The target is Synaptotagmin-12.

Target sequence: MFSLSYLPTAERLTVVVVKARNLKFPQDRESGDSFVKVYLLQHGKKVHKKRTSVKKRERSPIFNEAMIFSVPVHTLQTIQLRVTVAESTGESRTCPIGHVIVGTQASGKALSHWNQMLSSLRKPIAMWHPLRK

Starting nanobody, numbered sequentially along the chain: EVQLVESGGGLVQPGGSLRLSCAASGRTSSILEMGWFRQAPGKGRELVASILWSTGGTYYPDSVEGRFTISRDNAKRMVYLQMNSLRAEDTAVYYCAADTGLNREKEFLYWGQGTQVTVSS

Predicted starting complex, target first:
């Protein structure tokens, strides 16, 4: 679950990584050390990256961590957010668990989330998203 | 600063139905998600349904999907659990809970007192 809000006057995109539920770790492990990466993409290229803290040995971690991106209004149609849940496997090694991409080029729930953010300016809109590999 | 009160529990025969109600008061505008949990004797609490407060998106675990329906009435500050086709295994204390996103250790910080549901012939 994450929320999206956009403040046009400050050109501020806020992503709050709220929580994940029932994460599927490799080798059917019941838990692992997880964190969330958020990439801001412009024309498909990674422009900014932010990440949460690592939540140790949790299947359903709680983050409640905010990420703020500077996003000019005229770029909203060409940017995407890639939200990736990853496992920290030690010594700076990480392994992706799954991701979702939101933006104008998305479909289904991911597009709906983006459009609700744009139609409800300044208001955080939270949604659950299934992870894709 | 959120208070929750459940009602509507009772005794019902297998195959019967009950509707549980949860009245929310206090700072209900801060709620992200409402959930119904149950706790059978000797077991931990399990989530049986949840609903996003602002959008109305729902979640159900596989064990109850198709038999239970969560709904909300934000104007009345109410959340409901419609339970159909009840089985003996559904016997538990049912709790209403709220997540406001303010705690990084507990997903649901606010809880009601619980209401007993008993399914027996």

All structures and effects of edits described here are computed predictions, not measurements.

## Mutant 1: CDR3

The likely effect of D99S + G101L + R104T + E107H is much weaker binding. In the starting design, binder Asp99 forms a salt bridge with target Lys19, and Glu107 with Lys19 and Arg21. Binder Gly101 hydrogen-bonds through its backbone to target Asn64, while Arg104 bonds to the backbone of target Phe63 and Asn64. The mutant cannot be placed reliably. Removing two acids from a basic patch is a plausible cause, though no edit can be singled out.

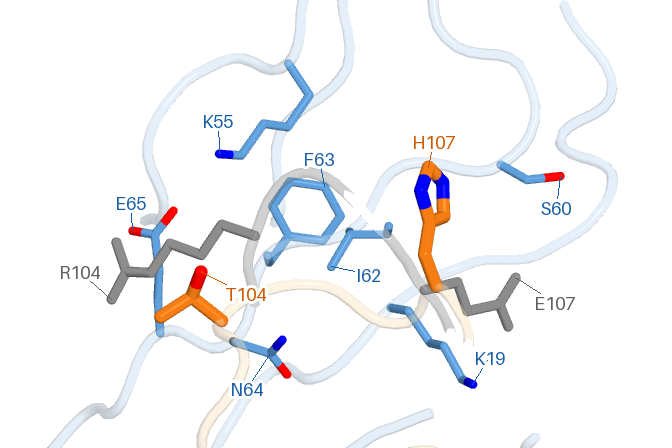
E107H and R104T laid onto the starting pose near target Lys19, Ile62, Phe63 and Asn64, with old side chains gray, new ones orange and target residues blue. Only one of the repeated predictions is pictured each time, with dashes for its possible hydrogen bonds; the text follows the consensus of the predictions, so the two can differ.

## Mutant 2: CDR2 and CDR3

Against the baseline, still the starting design, L52V + Y59F + L102F + R104P wins on predicted affinity. In CDR2, Leu52 rested against target Met1, Met127 and Trp128, whereas the smaller Val52 only grazes Met1, Ala126 and Trp128. Phe59 gives up the tyrosine's hydrogen bond to target Asn22 and lies against Arg21. In CDR3, Phe102 brushes target Asn64 as leucine did, and Pro104 loses the arginine's hydrogen bonds. These contacts do not readily explain the gain. All four edits enter the baseline.

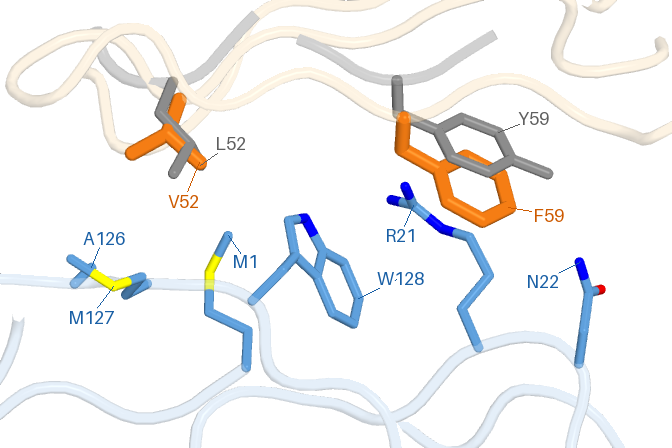
L52V and Y59F beside target Met1, Arg21, Asn22 and Trp128.

## Mutant 3: CDR2 and CDR3

Bottom line on T55L + F59R + G101F + P104L: far poorer predicted binding. Binder Thr55 lightly touched target Gln116, Ile125 and Ala126, Gly101 and Pro104 sat near target Asn64, and Phe59 lay against target Arg21. No dependable model of the complex emerges. Arg59 might repel that arginine, or Phe101 might crowd the loop.

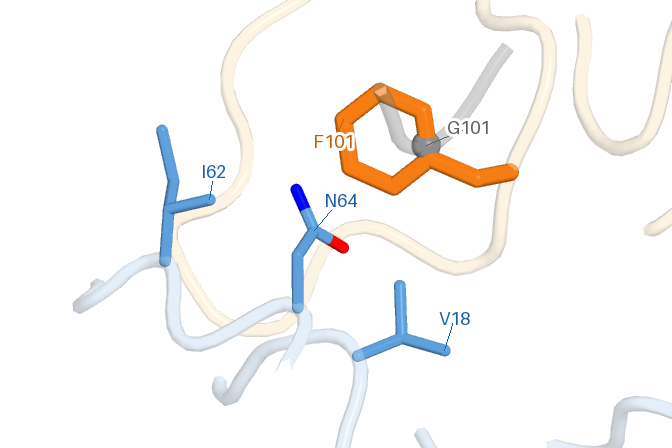
G101F laid onto the baseline pose near target Val18, Ile62 and Asn64.

## Mutant 4: CDR2 and CDR3

With V52I + F59Y + F108Y + L109E, binding is expected to weaken sharply. Binder Val52 and Phe59 faced the region around target Trp128 and Arg21, Phe108 skimmed target Lys19 and Arg21, and Leu109 had no consistent contact. The mutant's position is uncertain and the cause unclear, since the starting design accommodated both Tyr59 and a larger residue at 52.

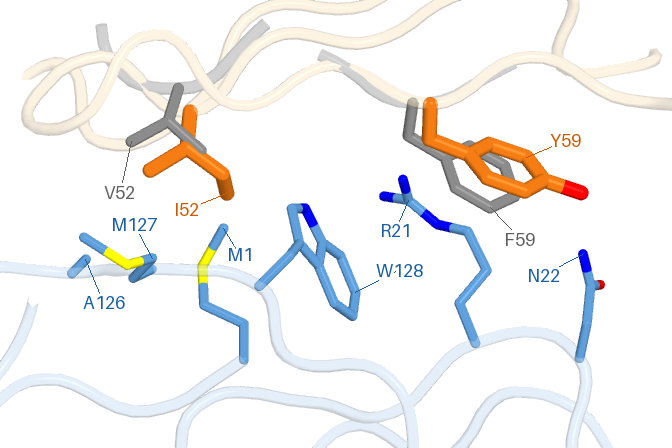
F59Y and V52I laid onto the baseline pose near target Met1, Arg21, Asn22 and Trp128.

## Mutant 5: position 101

G101N loses to the baseline on predicted affinity. Binder Gly101 only brushed target Asn64, yet asparagine here leaves the binding mode unresolved. Glycine has no side chain and allows unusual backbone angles, so CDR3 may need either the space or that shape.

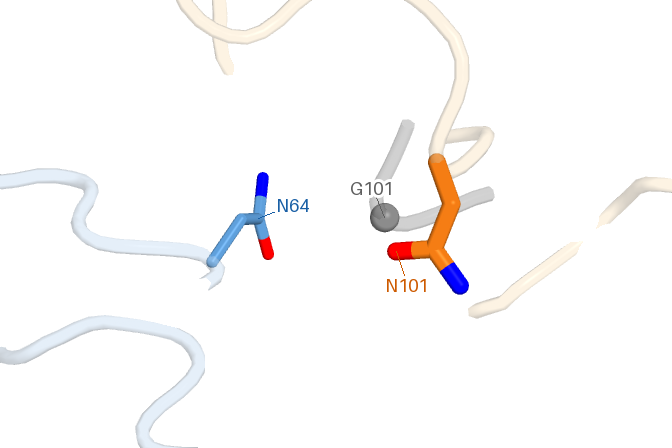
G101N beside target Asn64.

## Mutant 6: CDR2 and CDR3

For T55V + G101L + P104K + K106V, the prediction is much poorer binding. All four binder positions made only light contacts: Thr55 near target Ala126, and the CDR3 residues around target Ile62 and Asn64. No trustworthy arrangement is found. Losing Gly101 is a reasonable suspect given mutant 5, but the other edits may contribute.

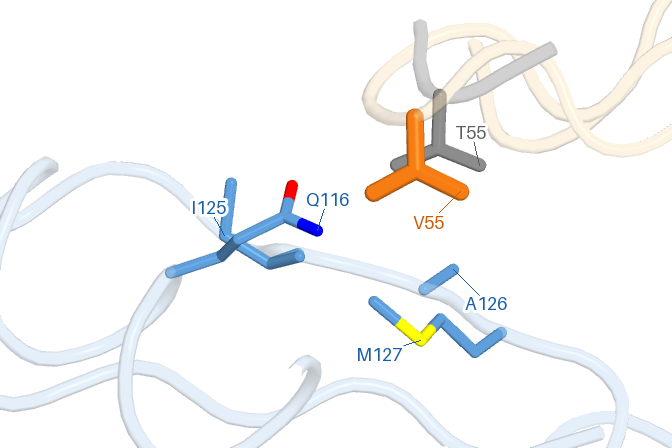
T55V beside target Gln116, Ile125, Ala126 and Met127.

## Mutant 7: all three CDRs

The likely effect of E33V + F59S + G101Q + E107G is a steep fall in affinity. Binder Glu33, in CDR1, and Glu107 each formed salt bridges with target Lys19 and Arg21. The edits remove both charges, the ring beside Arg21 and the glycine near target Asn64. Any of these losses could explain why the mutant finds no settled position.

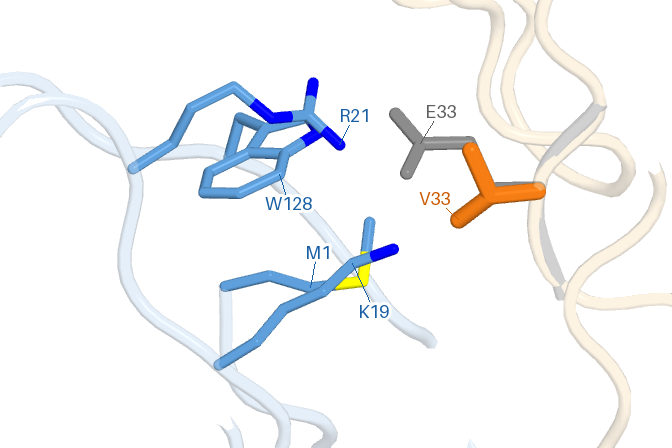
E33V laid onto the baseline pose near target Met1, Lys19, Arg21 and Trp128.

## Mutant 8: position 104

Against the baseline, P104R comes out ahead on predicted affinity. Binder Pro104 merely grazed target Ile62 and Asn64. The restored arginine hydrogen-bonds to the Asn64 backbone, and binder Gly101 regains its own bond to Asn64. A long hydrogen-bond donor seems to suit this stretch of backbone, which suggests that mutant 2 gained despite its proline. Arg104 joins the baseline.

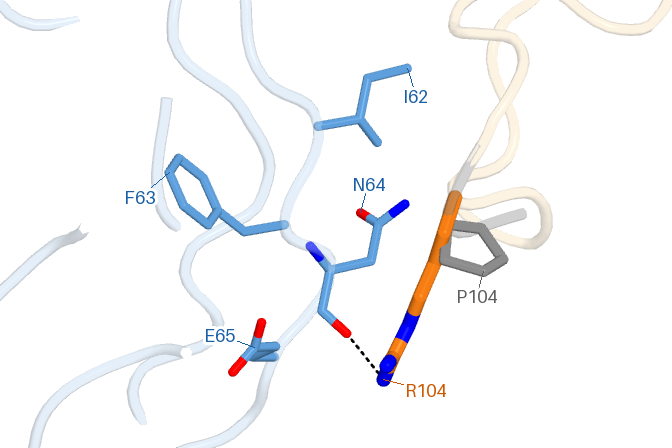
P104R beside target Ile62, Phe63, Asn64 and Glu65.

## Mutant 9: position 106

Bottom line on K106R: predicted binding is essentially unaffected. Both long, positive side chains just reach target Ile62, so the swap changes little chemically. Binder Leu32 picks up a contact with target Val18, without evident benefit. The baseline keeps Lys106.

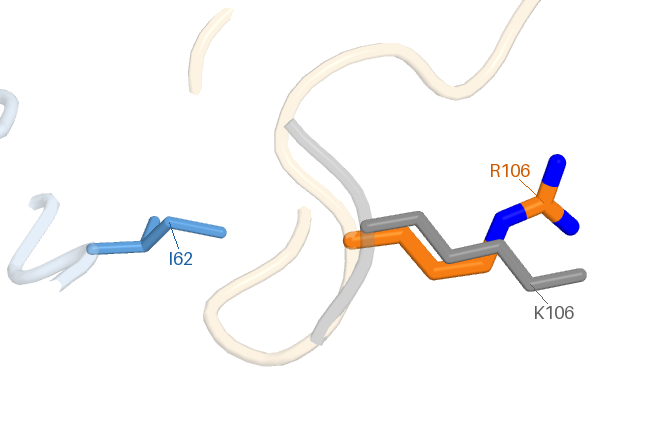
K106R beside target Ile62.

## Mutant 10: position 50

S50E is expected to weaken binding. Binder Ser50, in CDR2, hydrogen-bonded to target Arg21. Glu50 forms salt bridges with target Lys19 and Arg21 and rests against Trp128. However, binder Glu33 loses its bridge to Arg21, and Glu107 its close fit against Lys19. The extra acid appears to compete for partners that are already engaged.

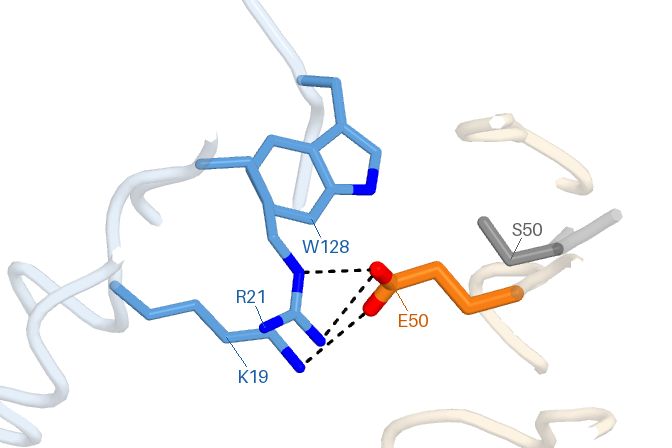
S50E beside target Lys19, Arg21 and Trp128.

## Mutant 11: position 33

E33Y falls far behind the baseline on predicted affinity. Binder Glu33 bridged to target Lys19 and Arg21, hydrogen-bonded to Trp128 and nestled against Met1 and Trp128. With tyrosine, the complex cannot be modelled convincingly. Valine here was also part of a losing mutant, so the lost negative charge may matter more than the added bulk.

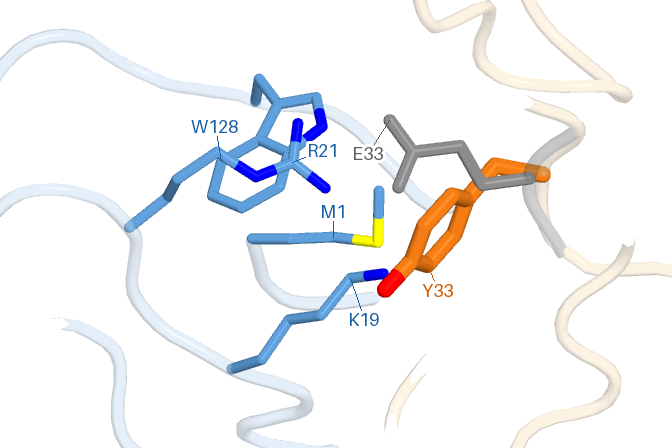
E33Y laid onto the baseline pose near target Met1, Lys19, Arg21 and Trp128.

## Mutant 12: position 107

For E107P, the prediction is far poorer binding. Binder Glu107 lay along target Lys19 and Ile62 and paired with the charges of Lys19 and Arg21. The proline mutant has no reliable placement. Proline may distort CDR3, but it also lacks the acid, as did histidine and glycine in earlier losing combinations.

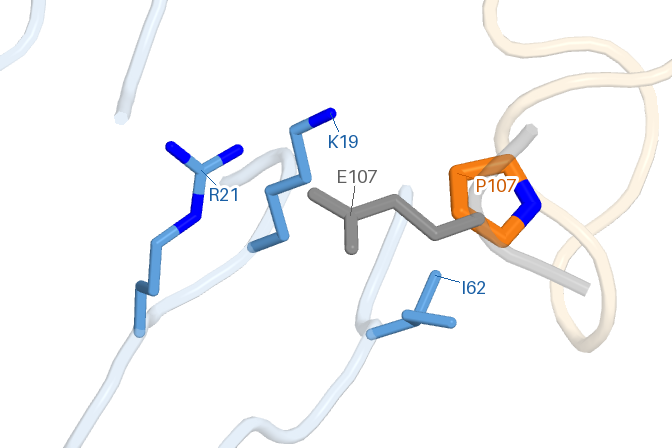
E107P laid onto the baseline pose near target Lys19, Arg21 and Ile62.

## Mutant 13: position 59

The likely effect of F59W is that binding gets neither stronger nor weaker. Binder Trp59 lies against target Arg21, as phenylalanine did. Aromatic rings pair well with arginine's flat, charged end, and the larger ring seems to add nothing. Phe59 stays.

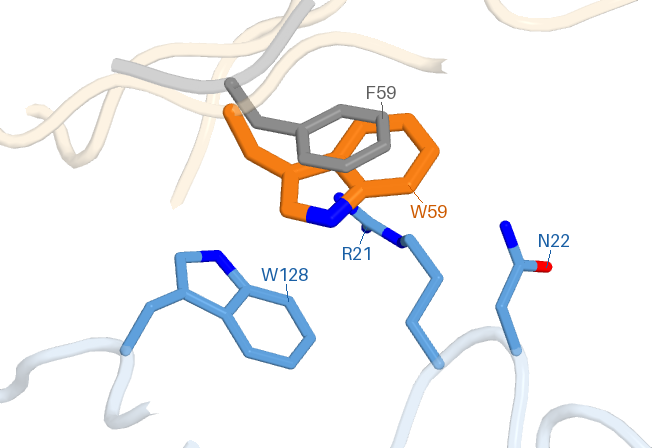
F59W beside target Arg21, Asn22 and Trp128.

## Mutant 14: CDR2 and CDR3

Against the baseline, F59P + D99K + G101R + E107G loses heavily on predicted affinity. The binder gives up its ring beside target Arg21, the glycine bonded to Asn64, and two acids paired with Lys19. It also gains two positive charges near that basic patch. Repulsion may help explain why no credible complex emerges.

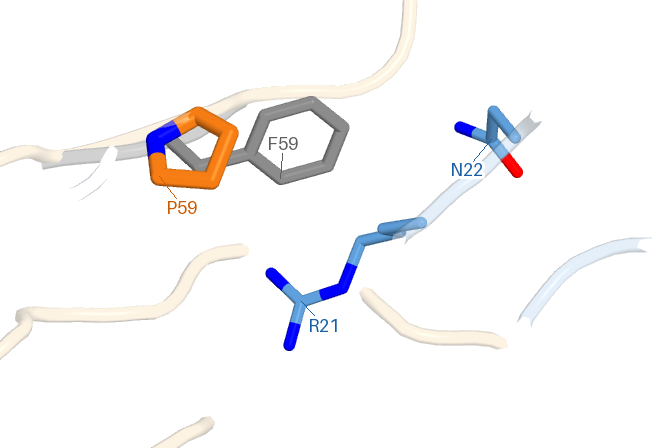
F59P laid onto the baseline pose near target Arg21 and Asn22.

## Mutant 15: position 57

Bottom line on G57S: greatly improved predicted binding. Binder Gly57, in CDR2, had no lasting contact. Ser57 fits against target Met127 and hydrogen-bonds to the backbone of Trp128. Elsewhere, binder Leu32 meets target Met1, Phe59 reaches Trp128, and framework Asp62 forms a salt bridge with target Lys24, while binder Asn103 loses its backbone bond to Asn64. The small polar side chain probably anchors CDR2 and settles its neighbours. Ser57 is kept.

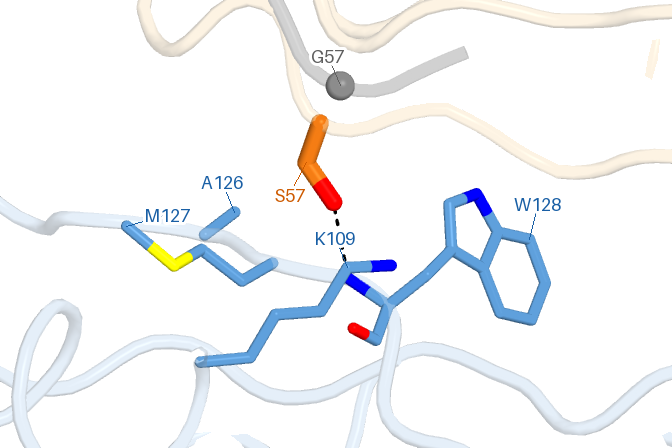
G57S beside target Lys109, Ala126, Met127 and Trp128.

## What the target wants

The best design is mutant 15, which carries L52V + G57S + Y59F + L102F and is predicted to bind far better than the starting nanobody.

Final sequence: EVQLVESGGGLVQPGGSLRLSCAASGRTSSILEMGWFRQAPGKGRELVASIVWSTGSTFYPDSVEGRFTISRDNAKRMVYLQMNSLRAEDTAVYYCAADTGFNREKEFLYWGQGTQVTVSS

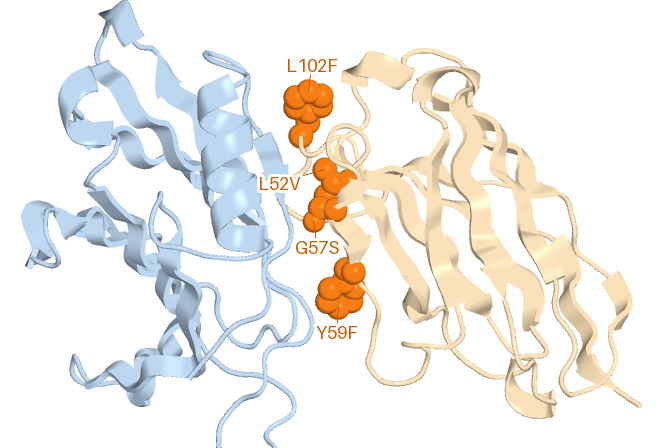
The final complex, with the target pale blue, the binder pale orange and side chains that differ from the start as orange spheres.

The predictions favor acids at binder positions 33, 99 and 107, facing target Lys19 and Arg21. Single edits support Glu33 and Glu107, while Asp99 is changed only in combinations. Serine at 50 and an aromatic ring at 59 complete the surroundings of Arg21.

Along target Ala126 to Trp128, the models favor a small hydrogen-bonding side chain, serine, at binder position 57. Val52 and Thr55 meet Ala126 nearby, though neither is tested alone. At target Phe63 and Asn64, the preference is for glycine at binder position 101 and arginine at 104.

The predictions argue against removing the central acids, adding another at 50, or giving position 101 a side chain. Swapping in tryptophan at 59 or arginine at 106 offers no expected gain.